Target, a DUF1902 domain-containing protein: MNTPQKGKVRWIVFKDTDTWYASCLEFNIVESGDDARIALINMFDAMTGYIESVAKVKGSRYQALNQKPADEYEKLWVIANSDKKIKSPYTIDTFGYSSISK

Starting nanobody, numbered sequentially along its chain: DVQLVESGGGLVQAGGSLRLSCAASGFKLRDDDLYWGRQAPGKGREWVSGIDPDDVIIAYASSVKGRFTISRDNAKNTLYLQMNNLKPEDTALYYCAKSSNLLLLLFFDDVDDYWGQGTQVTVSS

Structure prediction before any mutation:
Amino acid sequence: MNTPQKGKVRWIVFKDTDTWYASCLEFNIVESGDDARIALINMFDAMTGYIESVAKVKGSRYQALNQKPADEYEKLWVIANSDKKIKSPYTIDTFGYSSISK
Amino acid sequence: DVQLVESGGGLVQAGGSLRLSCAASGFKLRDDDLYWGRQAPGKGREWVSGIDPDDVIIAYASSVKGRFTISRDNAKNTLYLQMNNLKPEDTALYYCAKSSNLLLLLFFDDVDDYWGQGTQVTVSS
């Protein structure tokens, strides 16, 4: 379970038709860019601001940091971590993890 | 002086596994952005996987599709690449590198990077 001080999130960089996107799955953040690198940078910036905003809210649960990913991006993640072929028009470029730490 | 020495390559049947090691000297792996790259015969270099200091960001190229895992052992100053379910198309010279910018996950920067000599991985079918 993710908190503002500790956690791990999945992210994926993909192209849909002619546009590059980067998604942070557990936050349901999706950013775009002119290329894969820019999309990824924009996603990390959004992710950082999101964690900071949640950190300002005191509570016993951090549901905003532990969302169910949208089905579309969960499917892309599953394909990225398997031998299955990606369906057009998607192209997966890069995927990975980012830690939440204080 | 900065030195990176790869080992663990060899000949393996398709579906097999290998673990590559990259021993670093002259700097601490903990302090730098690191990646594995590979170059197949007659092809350009391909970035494979990277890791930043303190393991905040870990990234993989889609071509390895969850089959590869990057890690490091700071006590041994060694970077690892665990390769599972190997395929003939994984045949390449594998090298580790230290980078000035991890956001080069999608690109190499020949000018600023330090590379090892590489270790050959050959996957037969």

All structures and binding effects here are computed predictions that only experiments could confirm.

## Mutant 1

Problem: The starting nanobody is the first reference. What does changing its CDR2 isoleucine 57 to leucine do?

Solution: Predicted affinity falls sharply. Ile57 rests against target Phe44, whereas the leucine mutant has no reliable pose. The two side chains are equally large, so shape probably matters.

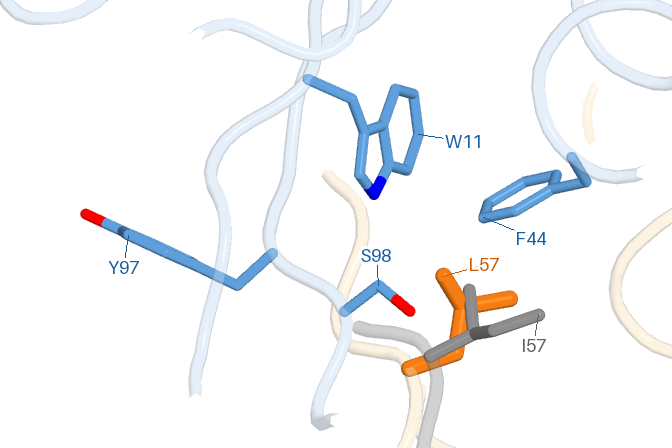
Isoleucine 57 (gray) to leucine (orange), with target Trp11, Phe44, Tyr97 and Ser98 in blue. Dashes in these pictures mark polar contacts in a single prediction; the discussion ignores those that don't recur across predictions.

## Mutant 2

Problem: What follows from changing leucine 103 to isoleucine in the binder's CDR3?

Solution: Predicted binding is weaker, so leucine stays. Leu103 grazes target Arg37, Ile41 and Phe44, while isoleucine reaches only Ile41. Binder Lys65 gains contact with target Ala80, but binder Ser62 loses a hydrogen bond to target Asp93. The losses may outweigh the gain.

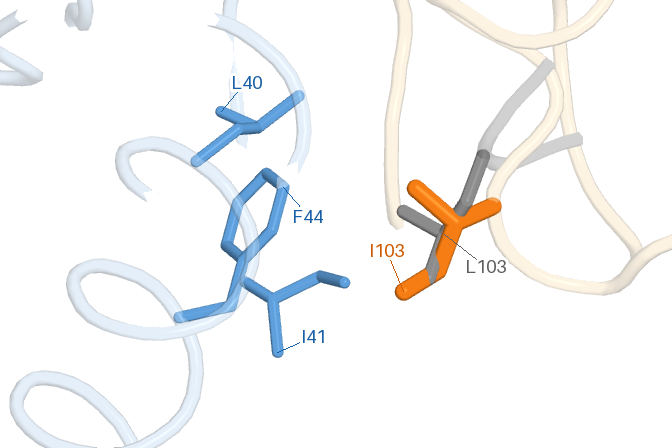
Leucine 103 to isoleucine, beside target Leu40, Ile41 and Phe44.

## Mutant 3

Problem: How does the binder respond to changing isoleucine 58 to glutamate in CDR2?

Solution: Predicted affinity rises, and this mutant becomes the reference. Glu58 keeps the backbone hydrogen bond with target Tyr97 and adds a salt bridge to target Lys8. Pairing with that positive charge, which isoleucine cannot do, plausibly explains the gain.

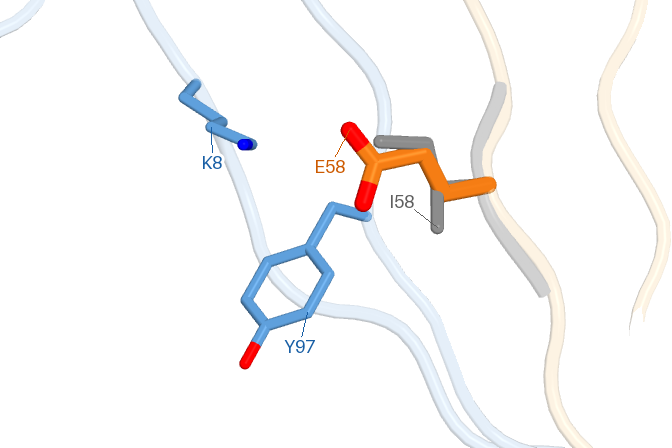
Isoleucine 58 to glutamate, with target Lys8 and Tyr97.

## Mutant 4

Problem: What is the effect of aspartate 55 to leucine in CDR2 with leucine 104 to valine in CDR3?

Solution: Predicted binding is about the same, and neither change is kept. Before and after, position 55 only brushes target Ser99 and position 104 only brushes target Arg37, so little seems to be at stake.

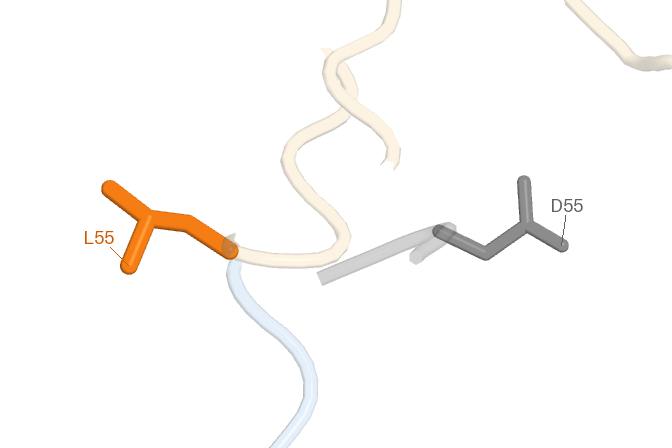
Aspartate 55 to leucine, with the old binder laid onto the new pose and no target residue near enough to draw.

## Mutant 5

Problem: What happens on changing glutamate 58 to phenylalanine and, in CDR3, phenylalanine 108 to glutamate?

Solution: The modelled interaction gets much weaker, with no dependable pose, and the reference stands. Phe58 cannot form a salt bridge with target Lys8, while the original Phe108 only skims target Arg37. Position 58 is the likelier cause, though neither change is isolated.

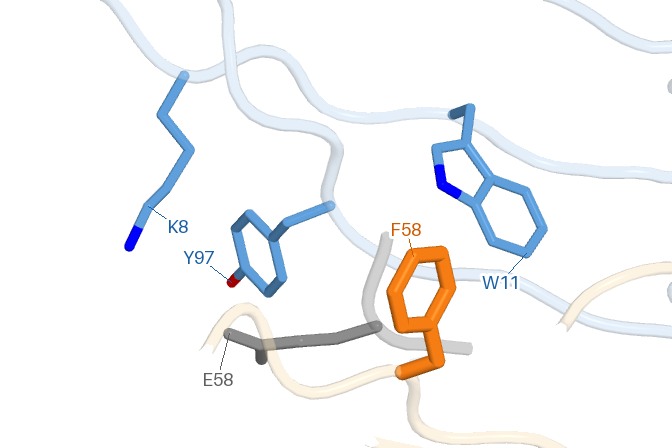
Glutamate 58 to phenylalanine, near target Lys8, Trp11 and Tyr97.

## Mutant 6

Problem: How does the binder fare with glutamate 58 to aspartate and leucine 104 to tyrosine?

Solution: The pair is expected to reduce affinity greatly and is dropped. No trustworthy pose emerges. Aspartate keeps the charge but may be too short to reach target Lys8, or the bulky tyrosine may fit poorly near target Arg37.

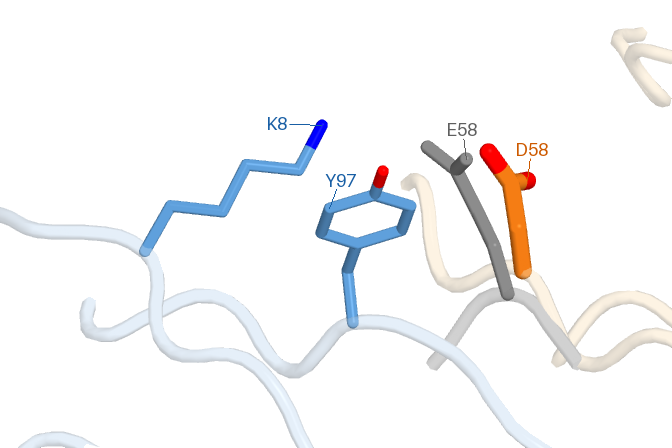
Glutamate 58 to aspartate, laid onto the reference pose beside target Lys8 and Tyr97.

## Mutant 7

Problem: Within CDR3, what do phenylalanine 107 to tyrosine and aspartate 110 to glutamate do?

Solution: Predicted affinity hardly moves, so the reference remains. Phe107 lies against target Arg37 and Leu40, whereas Tyr107 makes no lasting contact here, suggesting that this packing is dispensable. Neither residue at 110 engages the target steadily.

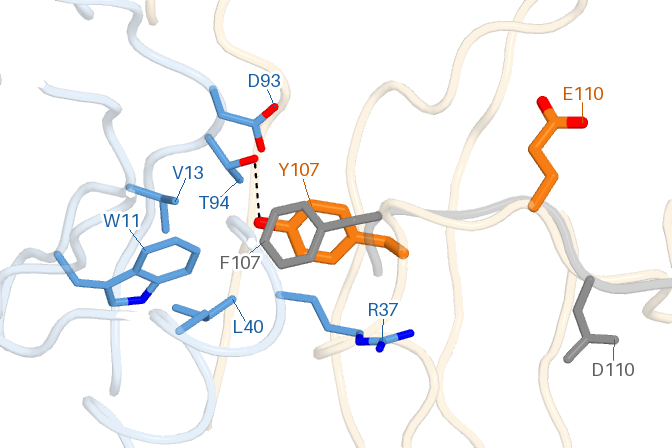
Phenylalanine 107 to tyrosine and aspartate 110 to glutamate, with target residues including Arg37, Leu40 and Asp93.

## Mutant 8

Problem: What results from glutamate 58 to asparagine together with alanine 59 to serine in CDR2?

Solution: Predicted binding is far weaker, and both changes are discarded. The mutant cannot be placed with confidence. Asparagine removes the charge facing target Lys8, and serine adds a hydroxyl where Ala59 nestles against target Trp11. Either could be costly.

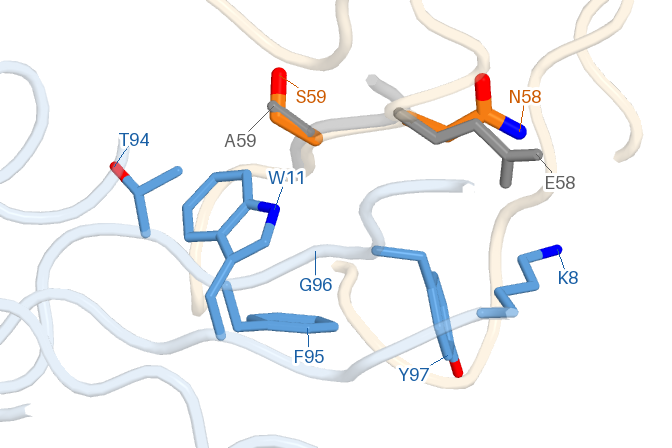
Glutamate 58 to asparagine and alanine 59 to serine, laid onto the reference pose near target Lys8, Trp11 and Tyr97.

## Mutant 9

Problem: What does valine 56 to isoleucine do in CDR2?

Solution: The modelled interaction is essentially unchanged, and valine stays. Both residues form the same hydrogen bond with target Ser99, backbone to backbone, and the extra carbon finds no new contact.

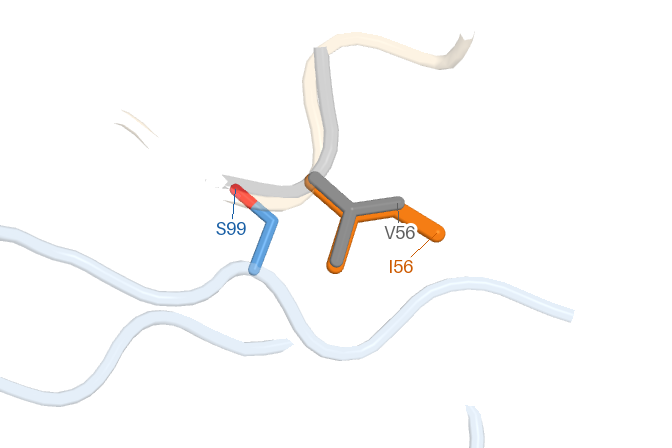
Valine 56 to isoleucine, next to target Ser99.

## Mutant 10

Problem: What about valine 56 to leucine, combined with leucine 105 to tryptophan in CDR3?

Solution: The pair is expected to enhance affinity, and both changes enter the reference. Leu56 retains the backbone bond and now also packs against target Ser99. Position 105 has no stable target contact before or after. This points toward Leu56, although a contribution from Trp105 cannot be excluded.

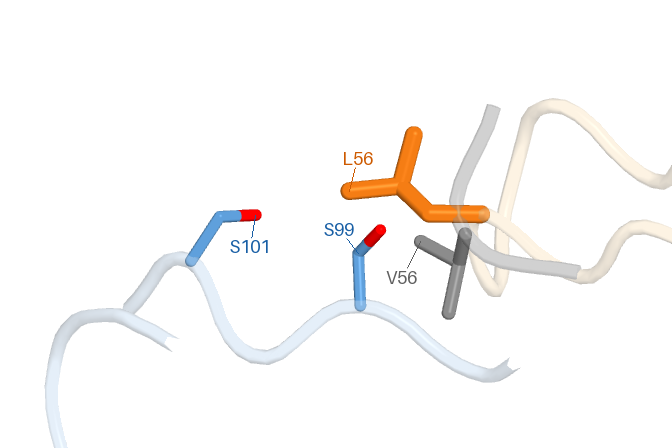
Valine 56 to leucine, with target Ser99 and Ser101.

## Mutant 11

Problem: How do isoleucine 57 to phenylalanine and alanine 59 to valine affect the binder?

Solution: Predicted affinity falls steeply, leaving no credible pose, and the reference is retained. Ile57 and Ala59 already sit against target Phe44 and Trp11, respectively, so enlarging either may crowd those rings and push CDR2 away.

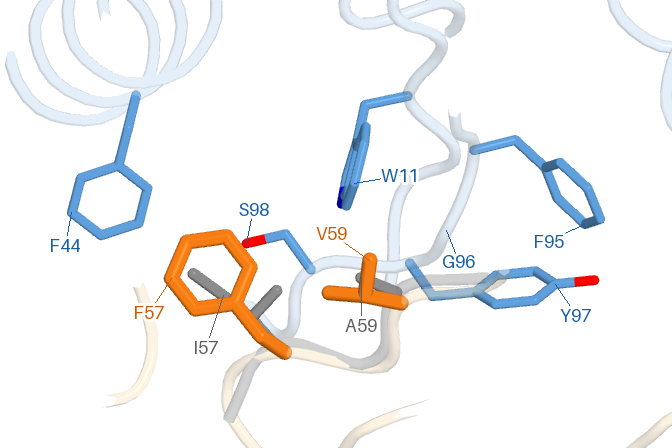
Isoleucine 57 to phenylalanine and alanine 59 to valine, with target residues including Trp11 and Phe44.

## Mutant 12

Problem: What follows from aspartate 55 to glycine with phenylalanine 107 to tyrosine?

Solution: The modelled interaction gets stronger, making this the reference. Tyr107 keeps the packing against target Arg37, hydrogen-bonds to its backbone and also reaches target Ala36. Binder Leu106 now meets target Leu40. Gly55 gives up a faint contact with target Ser99 but may let CDR2 relax. Since Tyr107 brings no gain in mutant 7, it cannot take sole credit.

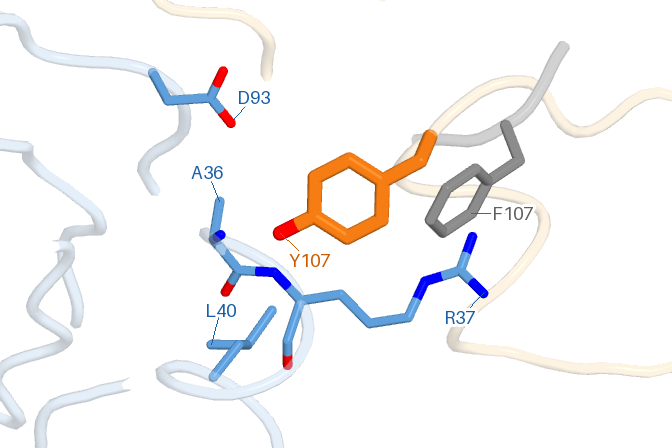
Phenylalanine 107 to tyrosine, among target Ala36, Arg37, Leu40 and Asp93.

## Mutant 13

Problem: What is the effect of glutamate 58 to alanine plus, in CDR3, aspartate 109 to glycine?

Solution: Predicted binding is much weaker, and the pair is set aside. Ala58 preserves the backbone bond with target Tyr97 but loses the salt bridge to target Lys8. Position 109 has no steady partner either way, so trimming Glu58 is the likelier cause, though glycine could also loosen CDR3.

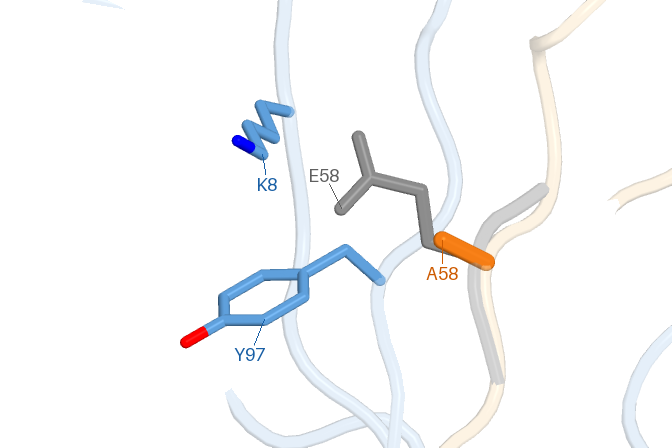
Glutamate 58 to alanine, beside target Lys8 and Tyr97.

## Mutant 14

Problem: What do leucine 103 to phenylalanine and leucine 104 to asparagine do together?

Solution: Predicted affinity stays roughly level, and the reference holds. Leu103 leans on target Ile41, and Phe103 extends that packing to target Arg37, Leu40 and Phe44. Position 104 still only grazes Arg37. The contacts do not explain why the broader packing brings no gain.

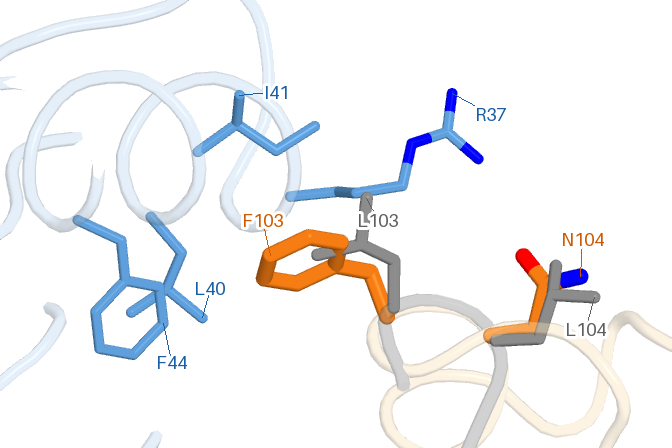
Leucine 103 to phenylalanine and leucine 104 to asparagine, with target Arg37, Leu40, Ile41 and Phe44.

## Mutant 15

Problem: How does the binder respond to isoleucine 57 to threonine?

Solution: Predicted binding is little changed, and isoleucine stays. Thr57 trades contact with target Phe44 for packing against target Trp11 and a hydrogen bond to target Ser98. Binder Glu58 loses its salt bridge, a loss the new contacts may offset. Threonine branches at the beta carbon like isoleucine, which may explain why it is tolerated and leucine is not.

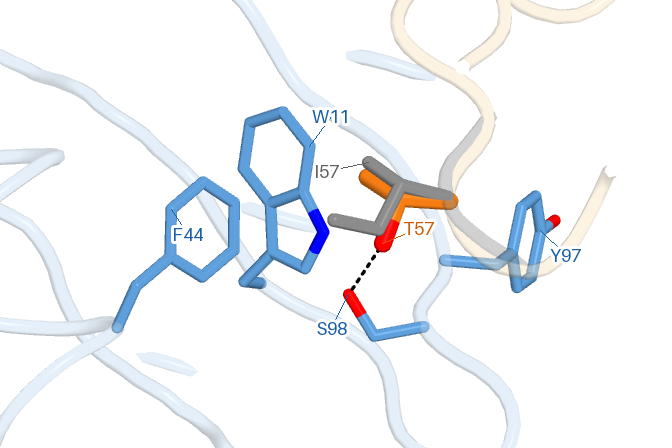
Isoleucine 57 to threonine, among target Trp11, Phe44, Tyr97 and Ser98.

## Mutant 16

Problem: What happens with isoleucine 57 to methionine and glutamate 58 to arginine?

Solution: The modelled interaction gets far weaker, with no convincing pose, and neither change is kept. Methionine lacks the branched shape that meets target Phe44, and arginine puts a positive charge near target Lys8. Poor fit, repulsion or both may be responsible.

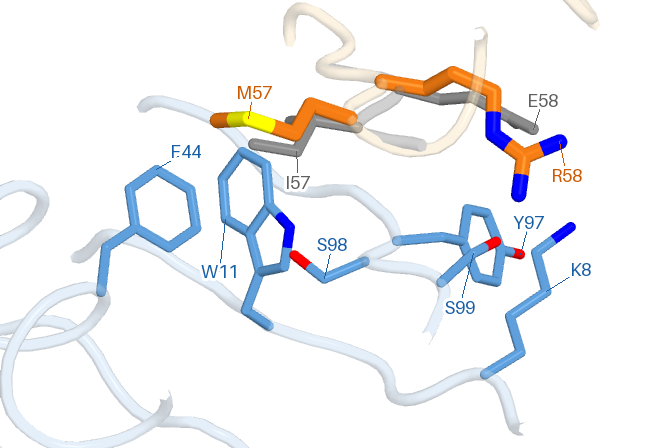
Isoleucine 57 to methionine and glutamate 58 to arginine, laid onto the reference pose near target Lys8, Phe44 and Tyr97.

## Mutant 17

Problem: What results from tyrosine 107 to phenylalanine with aspartate 109 to asparagine?

Solution: Predicted affinity is about the same, so the reference stands. Position 107 loses its contacts with target Ala36 and Arg37, binder Leu106 leaves target Leu40, and position 109 remains unengaged. These contacts thus seem to matter little, hinting that Gly55 contributes to the gain in mutant 12.

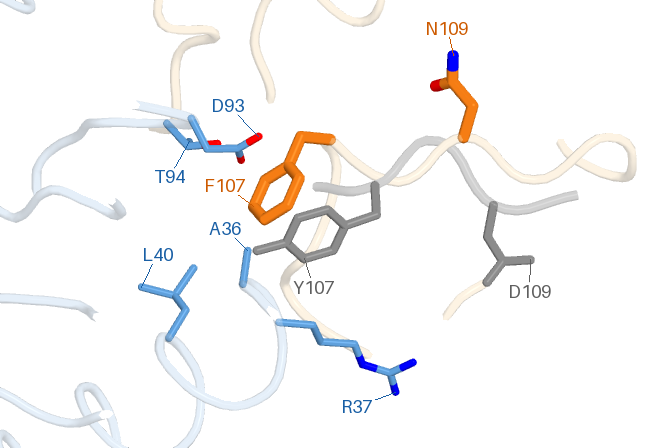
Tyrosine 107 to phenylalanine and aspartate 109 to asparagine, with target residues including Ala36, Arg37 and Leu40.

## What the predictions favor

The best design is mutant 12, which carries Gly55, Leu56, Glu58, Trp105 and Tyr107. Its predicted binding is far stronger than the starting nanobody's, and its interface is modelled with confidence.

Final sequence: DVQLVESGGGLVQAGGSLRLSCAASGFKLRDDDLYWGRQAPGKGREWVSGIDPDGLIEAYASSVKGRFTISRDNAKNTLYLQMNNLKPEDTALYYCAKSSNLLLWLYFDDVDDYWGQGTQVTVSS

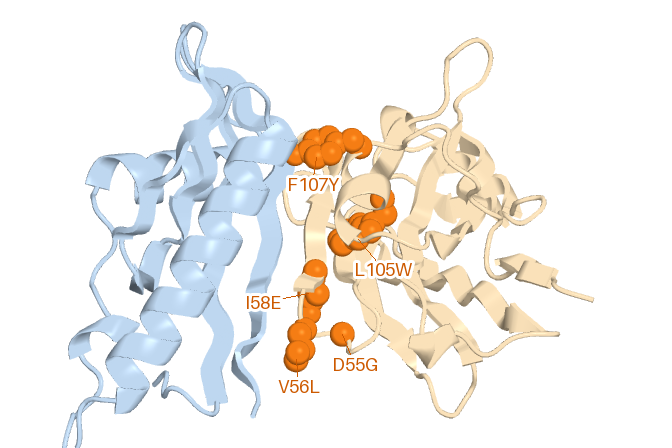
The final complex, with the target pale blue, the binder pale orange and side chains that differ from the start as orange spheres.

The predictions favor a binder whose backbone pairs with a target strand: binder positions 56, 58, 60 and 62 bond to target Ser99, Tyr97, Phe95 and Asp93. Framework Trp47, Lys65 and Lys87 add contacts with target Thr94, Ser82 and Asp83, though no mutant tests the framework.

Along CDR2, the preferred side chains are glutamate at 58 facing target Lys8, a beta-branched residue at 57, and probably a small alanine at 59 against target Trp11. Gly55 and Leu56 are favored too, each as part of a paired change. CDR3 meets a target helix through Leu103, Leu106 and Tyr107 and appears more forgiving, although extra contact there need not raise predicted affinity.

The predictions argue against leucine at 57 and isoleucine at 103. On the evidence of paired changes, they also disfavor phenylalanine or methionine at 57, enlarging Ala59, and replacing Glu58, even with aspartate.